The patch that this nanobody covered on its target, a C40 family peptidase from Actinomycetes, was built mostly from loops. It offered exposed aromatic rings, a few charged side chains and a greasy stretch of leucine and methionine. All the structures and outcomes here were computed rather than measured, so any effect on binding is a prediction that may be mistaken.

The target sequence: ARPAAAAPPPAAGAGAPTPQAAAAVRHALGQVGVPYRWGAESPGEAFDCSGLTHWAYGEAGVDIPRTAAAQAVGRPVGPGELLPGDLVVWEGHVAMVVDEGRMVEAGDPVGVHPIRTSNLGMAFLGFWRPTG

The starting nanobody: QVQLVESGGGLVQAGGSLRLSCAASGFTFSRYIMGWYRQAPGKEREFVAAITGSTGNTYYADSVKGRFTISRDNAKNTVYLQMNSLKPEDTAVYYCAVLPQGSGDLGSGNAYWGQGTQVTVSS

Predicted complex (target, then binder):
Amino acid sequence: ARPAAAAPPPAAGAGAPTPQAAAAVRHALGQVGVPYRWGAESPGEAFDCSGLTHWAYGEAGVDIPRTAAAQAVGRPVGPGELLPGDLVVWEGHVAMVVDEGRMVEAGDPVGVHPIRTSNLGMAFLGFWRPTG
Amino acid sequence: QVQLVESGGGLVQAGGSLRLSCAASGFTFSRYIMGWYRQAPGKEREFVAAITGSTGNTYYADSVKGRFTISRDNAKNTVYLQMNSLKPEDTAVYYCAVLPQGSGDLGSGNAYWGQGTQVTVSS
């Protein structure tokens, strides 16, 4: 008798609206623990906030703007419609949704945290789906 | 609630030194970039120095590089600014700030500020 196949664990980015969004989530999660450095986009070495999201989507074949506020691109989405890969955008910060309740962001270090819209009074610019 | 309390300002002769302290509360201190800014009379507030959360990377305005040192003690929730070789042009109110996540441009409009501490450098 052949051995029973183990069920694979759910992949990072499961439920994303496109394969590109799923890939961006996997890329960003691969950088958890990487330190913050202003202006950086150096996988494994350092990121700033929008450098992480720009790099992660770039690795997935999607070109989004480099700066945080400019990443308010694609389709605006409501808080009840969030899917993996959606961007949480402030005037000077950006994070990426990884699942229903969590986002990945380049703080110091890159980490996974509950989704929030507050950032010490920084203007919130919405949730955005770069891949439509 | 976010609270930032600066201390250590005062009057000092040119060439002298001061150490500013800023006690912080109301947020997870080690996760946030802390900074010092200053405002001289009739001028806009300008960036002086910043230090990242747990990794402690530092950034300085060109006008203070080599003279000022920012540091932090995450166990005491305190950020410091050691100011050496002070010049009359360093005269200003110095503000401690906590920067929101991702504040890569170090813009003043999105920070929480302390009340400030006066530094006066006489010739």
């Amino acid at each position: 008798a052949r051995p029973a196949a183990a069920a694979p664990p759910p992949a990072a980015g499961a439920g994303a609206p496109t394969p590109q969004a799923a890939a961006a989530v996997r890329h960003a999660l691969g950088q958890v623990g990487v330190p913050y450095r202003w202006g950086a986009e150096s996988p494994g070495e350092a990121f700033d906030c929008s450098g992480l999201t720009h790099w992660a989507y770039g690795e997935a074949g999607v070109d989004i703007p480099r700066t945080a506020a400019a990443q308010a691109v694609g389709r605006p989405v409501g808080p009840g419609e969030l899917l993996p890969g959606d961007l949480v955008v402030w005037e000077g910060h950006v994070a990426m949704v990884v699942d229903e309740g969590r986002m990945v962001e380049a703080g110091d270090p890159v980490g996974v945290h509950p989704i929030r819209t507050s950032n010490l009074g920084m203007a919130f610019l919405g949730f955005w789906r770069p891949t439509g | 609630q976010v609270q930032l309390v600066e201390s250590g300002g005062g009057l000092v002769q040119a060439g002298g030194s001061l150490r500013l302290s800023c006690a912080a509360s109301g947020f997870t201190f080690s996760r946030y970039i802390m900074g010092w800014y200053r405002q001289a009379p009739g001028k806009e507030r300008e960036f002086v120095a910043a230090i990242t959360g747990s990794t402690g990377n530092t950034y300085y305005a060109d006008s203070v590089k080599g003279r000022f040192t920012i540091s932090r003690d995450n166990a005491k929730n305190t950020v410091y600014l050691q100011m050496n070789s002070l010049k009359p042009e360093d005269t200003a109110v110095y503000y401690c700030a906590v920067l929101p996540q991702g504040s890569g441009d170090l813009g003043s409009g999105n920070a929480y500020w302390g009340q400030g501490t006066q530094v006066t450098v006489s010739s």

Residues are numbered sequentially along each chain, without an antibody numbering scheme, and substitutions always refer to the binder. In the starting model, the binder's CDR1 loop touched the target's Tyr36, His113 and Leu120. CDR2 hydrogen-bonded to target Asp108 and leaned against Trp38, while CDR3 reached His93, Asn119, Leu120 and Met122. This design was the first running best.

The first step combined Y32F, T55N, G102T and N110R, and was flagged for a possible loss of affinity. The variant could not be placed reliably on the target, so only the old contacts offered clues. Binder Tyr32 had rested against target Leu120, Thr55 had hydrogen-bonded to target Asp108, and Asn110 had met target Met122. Binder Gly102 had skirted the target's Tyr36 and His93, where a branched threonine may have lacked room. No single substitution could be blamed, and the starting design stayed.

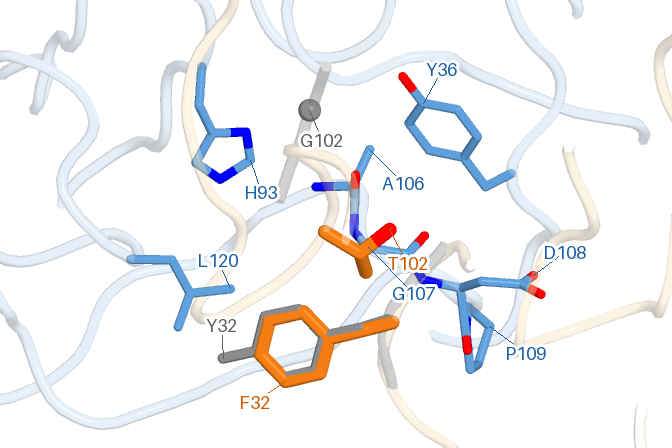
G102T and Y32F laid onto the earlier pose near target Tyr36, His93 and Leu120, with old side chains in gray, new ones in orange and target residues in blue. Dashes in these pictures mark polar contacts in a single prediction; the text follows the consensus of the predictions, so the two can differ.

Next came G56R with P100T. Binding-wise, this variant was predicted to be impaired, and it was dropped. It too had no dependable pose. Pro100 in CDR3 had nestled against the target's Asn119, Leu120 and Met122, and threonine would make that spot more polar and the loop less rigid. Arginine at 56 might have seemed a match for nearby target Asp108, but it replaced a glycine that CDR2 may have needed for its turn.

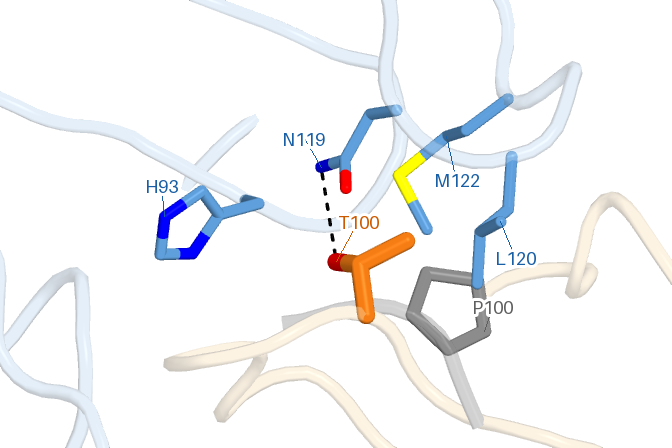
P100T beside target His93, Asn119, Leu120 and Met122.

For N57K with V98N, the computed result was weaker binding, so the running best stood. Again the model settled on no clear arrangement. Binder Asn57 had only grazed target Tyr36, whereas Val98 had sat against target Leu120. Asparagine plausibly made a poor partner for that leucine, and the lysine may have brought positive charge too near target Arg37.

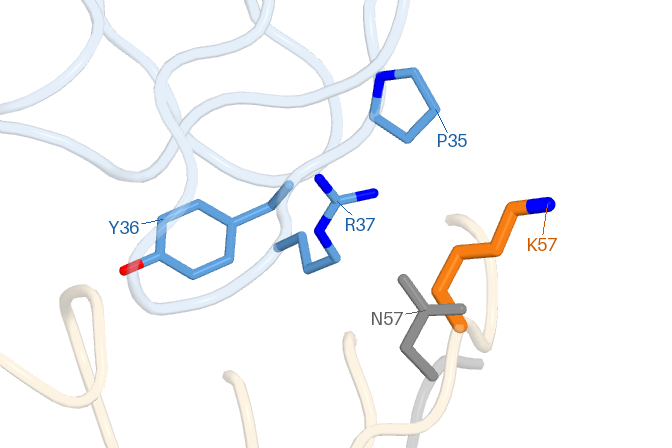
N57K near target Pro35, Tyr36 and Arg37.

Predicted affinity following S54G, T55S, N57Y and S103A turned out higher. The new Tyr57 lay against target Arg37, a contact the asparagine had lacked, and aromatic rings often pair well with arginine. Binder Gly54 bonded to target Asp108 through its backbone, while Ser55 kept the threonine's hydrogen bonds to that residue with less bulk. Ala103 remained only lightly engaged. The tyrosine was an appealing explanation, though it was not tested alone. All four substitutions entered the running best.

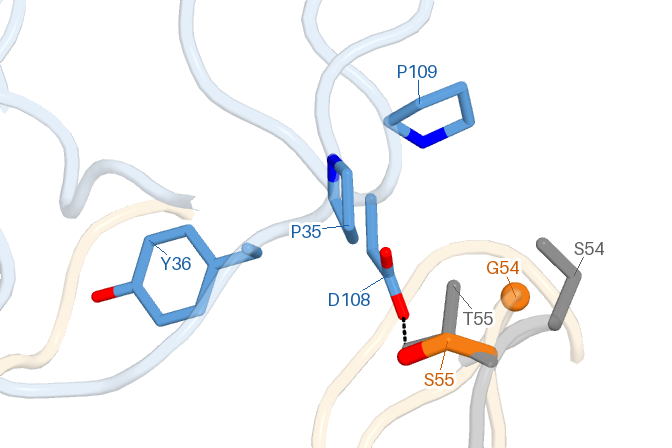
T55S and S54G with target Pro35, Tyr36, Asp108 and Pro109.

For Y32R with T52L, modelled binding was much lower, and the pair was discarded. No trustworthy pose emerged. Arginine put a charge where binder Tyr32 had covered target Leu120, and leucine removed the hydroxyl of Thr52, which had hydrogen-bonded to target Asp108. Either mismatch could have been costly.

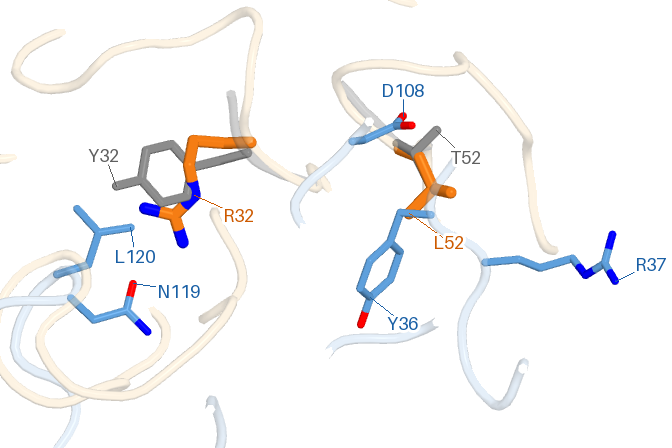
T52L and Y32R laid onto the earlier pose, with target Tyr36, Asp108 and Leu120.

I33F and N110G were then set against the running best, and the predicted advantage went to the variant. Binder Ile33 had touched only target Tyr36, but the broader phenylalanine also reached Trp38 and Asp108, apparently filling the space among them. Gly110 gave up the asparagine's faint contact with target Glu91 and Met122, while neighboring binder Ala111 gained a contact with Leu120. Both substitutions were carried forward.

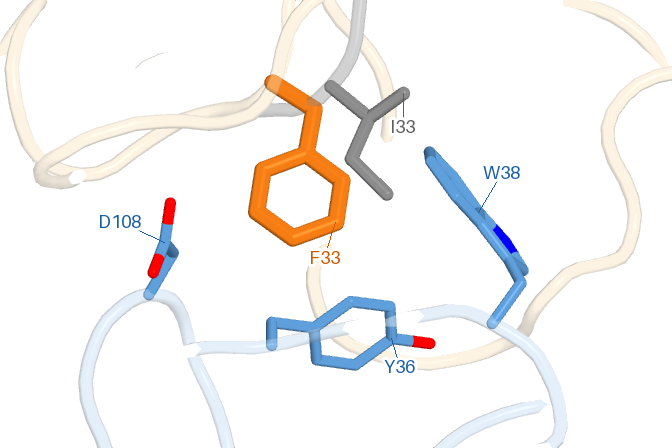
I33F among target Tyr36, Trp38 and Asp108.

The flag on G54D, Y59H and A103M was a possible no-op for affinity. Binder Asp54 kept the backbone bonds to target Asp108 and added contact with it and Pro109, though this paired two acids. His59 stayed against target Trp38 but lost the tyrosine's hydrogen bond to its backbone. Met103 made the same backbone bond to Trp38 as alanine had. Elsewhere, binder Tyr57 reached Trp38 and binder Arg31 left target His113. Gains and losses may have cancelled, and the running best was unchanged.

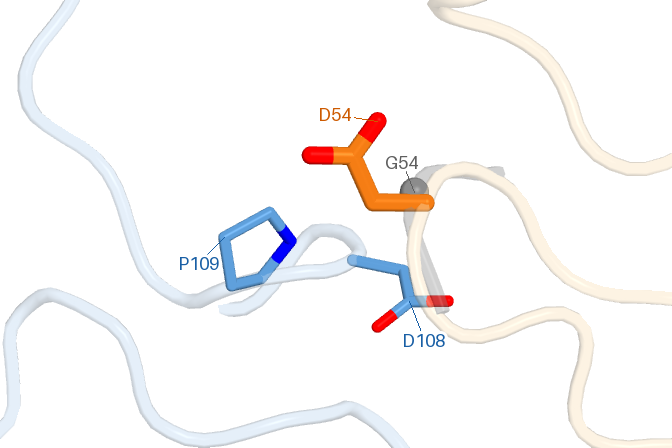
G54D next to target Asp108 and Pro109.

The variant with F33L, G102I and G104R was predicted to be badly impaired in binding and was set aside. Its position on the target was unresolved. Leucine removed the binder ring that had spanned target Tyr36, Trp38 and Asp108. The other substitutions forced large side chains into CDR3, where Gly102 had bonded to Tyr36 through its backbone and Gly104 had brushed Trp38. Crowding was a reasonable guess.

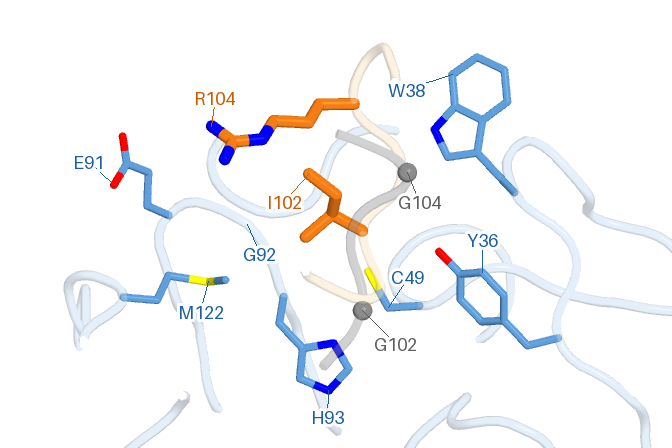
G102I and G104R near target Tyr36, Trp38, Gly92 and His93.

Y59W with Q101D was computed to leave binding about unaltered. Binder Trp59 touched both Tyr36 and Trp38 on the target but gave up the tyrosine's hydrogen bond. Asp101 kept the glutamine's contacts with target His93 and Asn119 and formed a salt bridge with target Arg116. However, it also sat close to target Glu105, and repulsion may have offset that attraction. Neither substitution was kept.

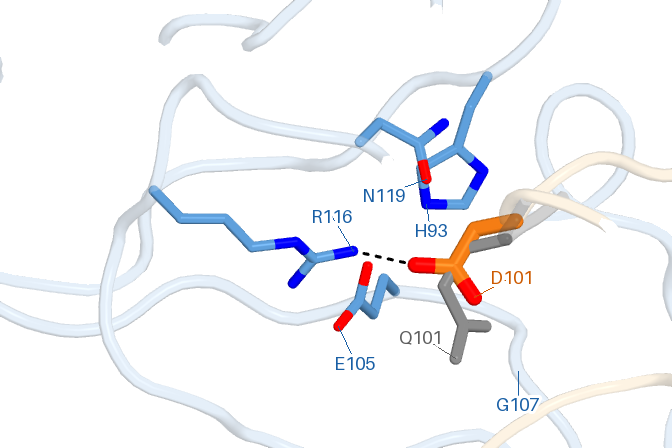
Q101D among target His93, Glu105, Arg116 and Asn119.

After T52V with Q101D, predicted affinity came out far lower, and the running best held. The complex could not be modelled with any certainty. Since Asp101 had been tolerated in the previous step, suspicion fell on the valine, although Trp59 was also absent this time. Valine has nearly the shape of threonine but lacks its hydroxyl, so it could not replace the side-chain bond from binder Thr52 to target Asp108.

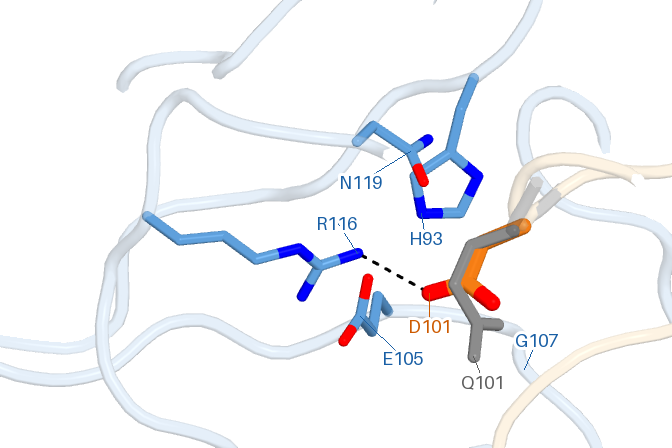
Q101D with target His93, Glu105, Gly107, Arg116 and Asn119.

For Q101D paired with L106V, binding was expected to be lower, and this variant was also left behind. Binder Asp101 again bridged to target Arg116 while lying near Glu105, but it no longer rested against His93. Binder Leu106 had reached target Trp38, whereas the shorter valine made no lasting contact, and binder Pro100 slipped away from target Asn119. The salt bridge seemingly could not make up for the looser fit.

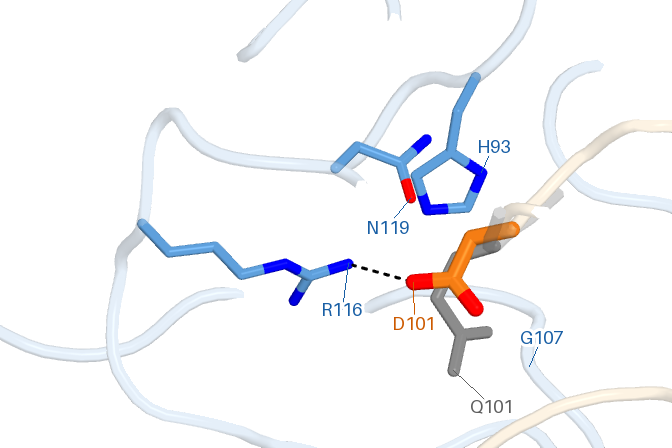
Q101D beside target His93, Arg116 and Asn119.

Comparing T52R and G104S with the running best, the prediction favored the running best, which was retained. Binder Arg52 did form a salt bridge with target Asp108. But binder Phe33 lost touch with target Tyr36 and Asp108, and Gly54 lost a backbone bond to Asp108. Ser104, like the glycine, only skimmed target Trp38. The long arginine appeared to have won its charge pair by displacing its neighbors.

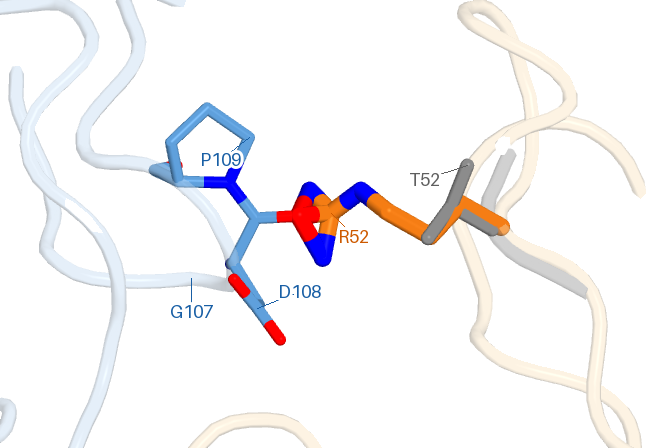
T52R near target Gly107, Asp108 and Pro109, with the old binder laid onto the new pose.

F33I, A50M, Y59Q and A103I drew a flag for a possible large loss of affinity and were rejected. No convincing pose was found. All four binder positions had bordered target Trp38, so this step took away two rings there and enlarged two alanines. Isoleucine at 33 had worked in the starting model, and methionine had been tolerated at 103, so the cause may have lain in the combination or in crowding at 50.

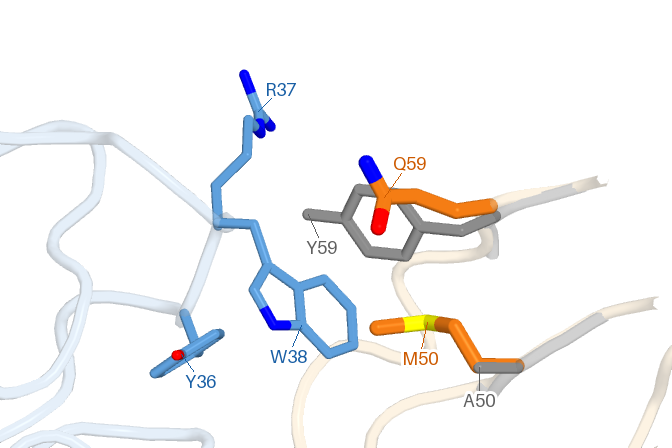
Y59Q and A50M laid onto the earlier pose, with target Tyr36, Arg37 and Trp38.

With Y32P and Y57T, the model had binding impaired, and both tyrosines stayed in the running best. Binder Pro32 no longer held target Leu120, although binder Phe29 moved in against it, and Arg31 lost target His113. Binder Thr57 gave up the contact with target Arg37 and merely grazed Tyr36. The smaller residues seemed unable to cover what the rings had covered.

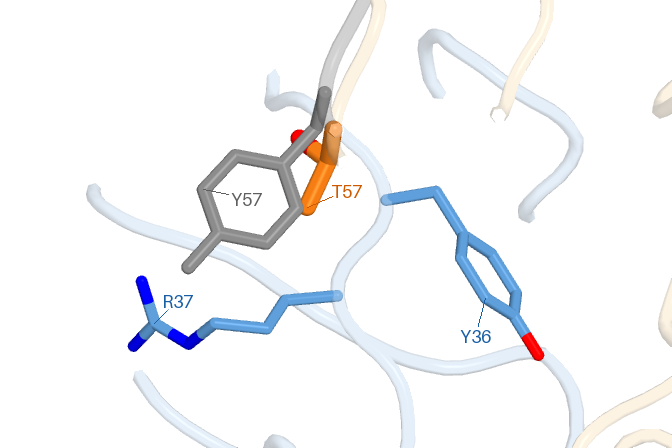
Y57T beside target Tyr36 and Arg37.

The computed result for Y59E, G107D and S108G was much tighter binding. Binder Glu59 still lay against target Trp38 but lacked the tyrosine's hydrogen bond, and the binder's Asp107 and Gly108 made no persistent target contact, just like their predecessors. The interface shifted around them: binder Thr52 gained target Tyr36, Tyr57 gained Trp38, and Gly102 bonded to His93. Meanwhile binder Arg31 lost target His113, Gln101 left His93, and Gly54 lost one of its backbone bonds to Asp108. These contacts did not explain so large a gain, though a change in CDR3 shape or in overall charge may have contributed. All three substitutions were kept.

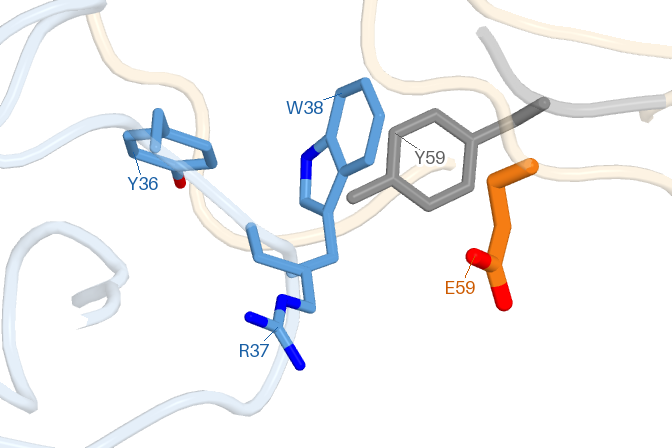
Y59E with target Tyr36, Arg37 and Trp38.

That variant was the overall best, with a confidently modelled interface and predicted binding far better than the start. It carried I33F, S54G, T55S, N57Y, Y59E, S103A, G107D, S108G and N110G.

Its sequence: QVQLVESGGGLVQAGGSLRLSCAASGFTFSRYFMGWYRQAPGKEREFVAAITGGSGYTEYADSVKGRFTISRDNAKNTVYLQMNSLKPEDTAVYYCAVLPQGAGDLDGGGAYWGQGTQVTVSS

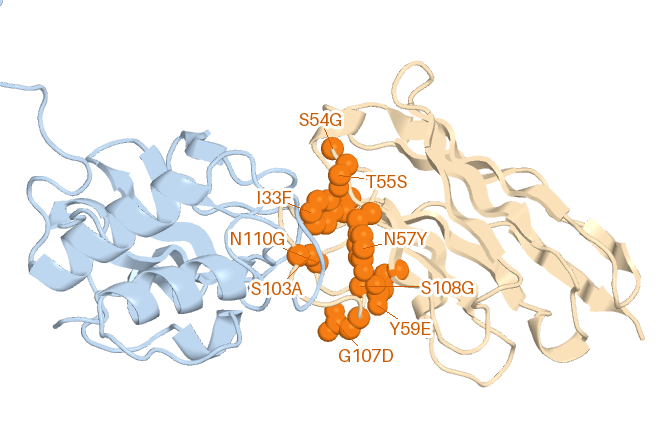
The whole final complex, with the target in pale blue, the binder in pale orange and side chains that differ from the start as orange spheres.

The substitutions came in groups, so the lessons for individual positions are inferences. The predictions favored generous cover for the target's Tyr36, Arg37 and Trp38, supplied by binder Phe33, Tyr57 and Leu106. Position 59 was more permissive, with tyrosine, histidine, tryptophan and glutamate all able to sit against Trp38. Target Asp108 was best served by compact hydrogen-bond donors: the hydroxyls of binder Thr52 and Ser55 and the backbone at 54 and 55. Target Leu120 called for aromatic or nonpolar partners, namely binder Tyr32, Val98, Pro100 and Tyr112. In CDR3, the glycines at 102, 104 and 110 bonded to the target through their backbones, as did Gln101 and Ala103.

The predictions went against variants that replaced Thr52, put bulk at Gly102, shrank the side chains around Trp38, or brought polar groups up to Leu120. Salt bridges from positions 52 and 101 came with no predicted gain. What the models favored for this target was a close fit over its exposed rings and leucine, with small polar residues around Asp108.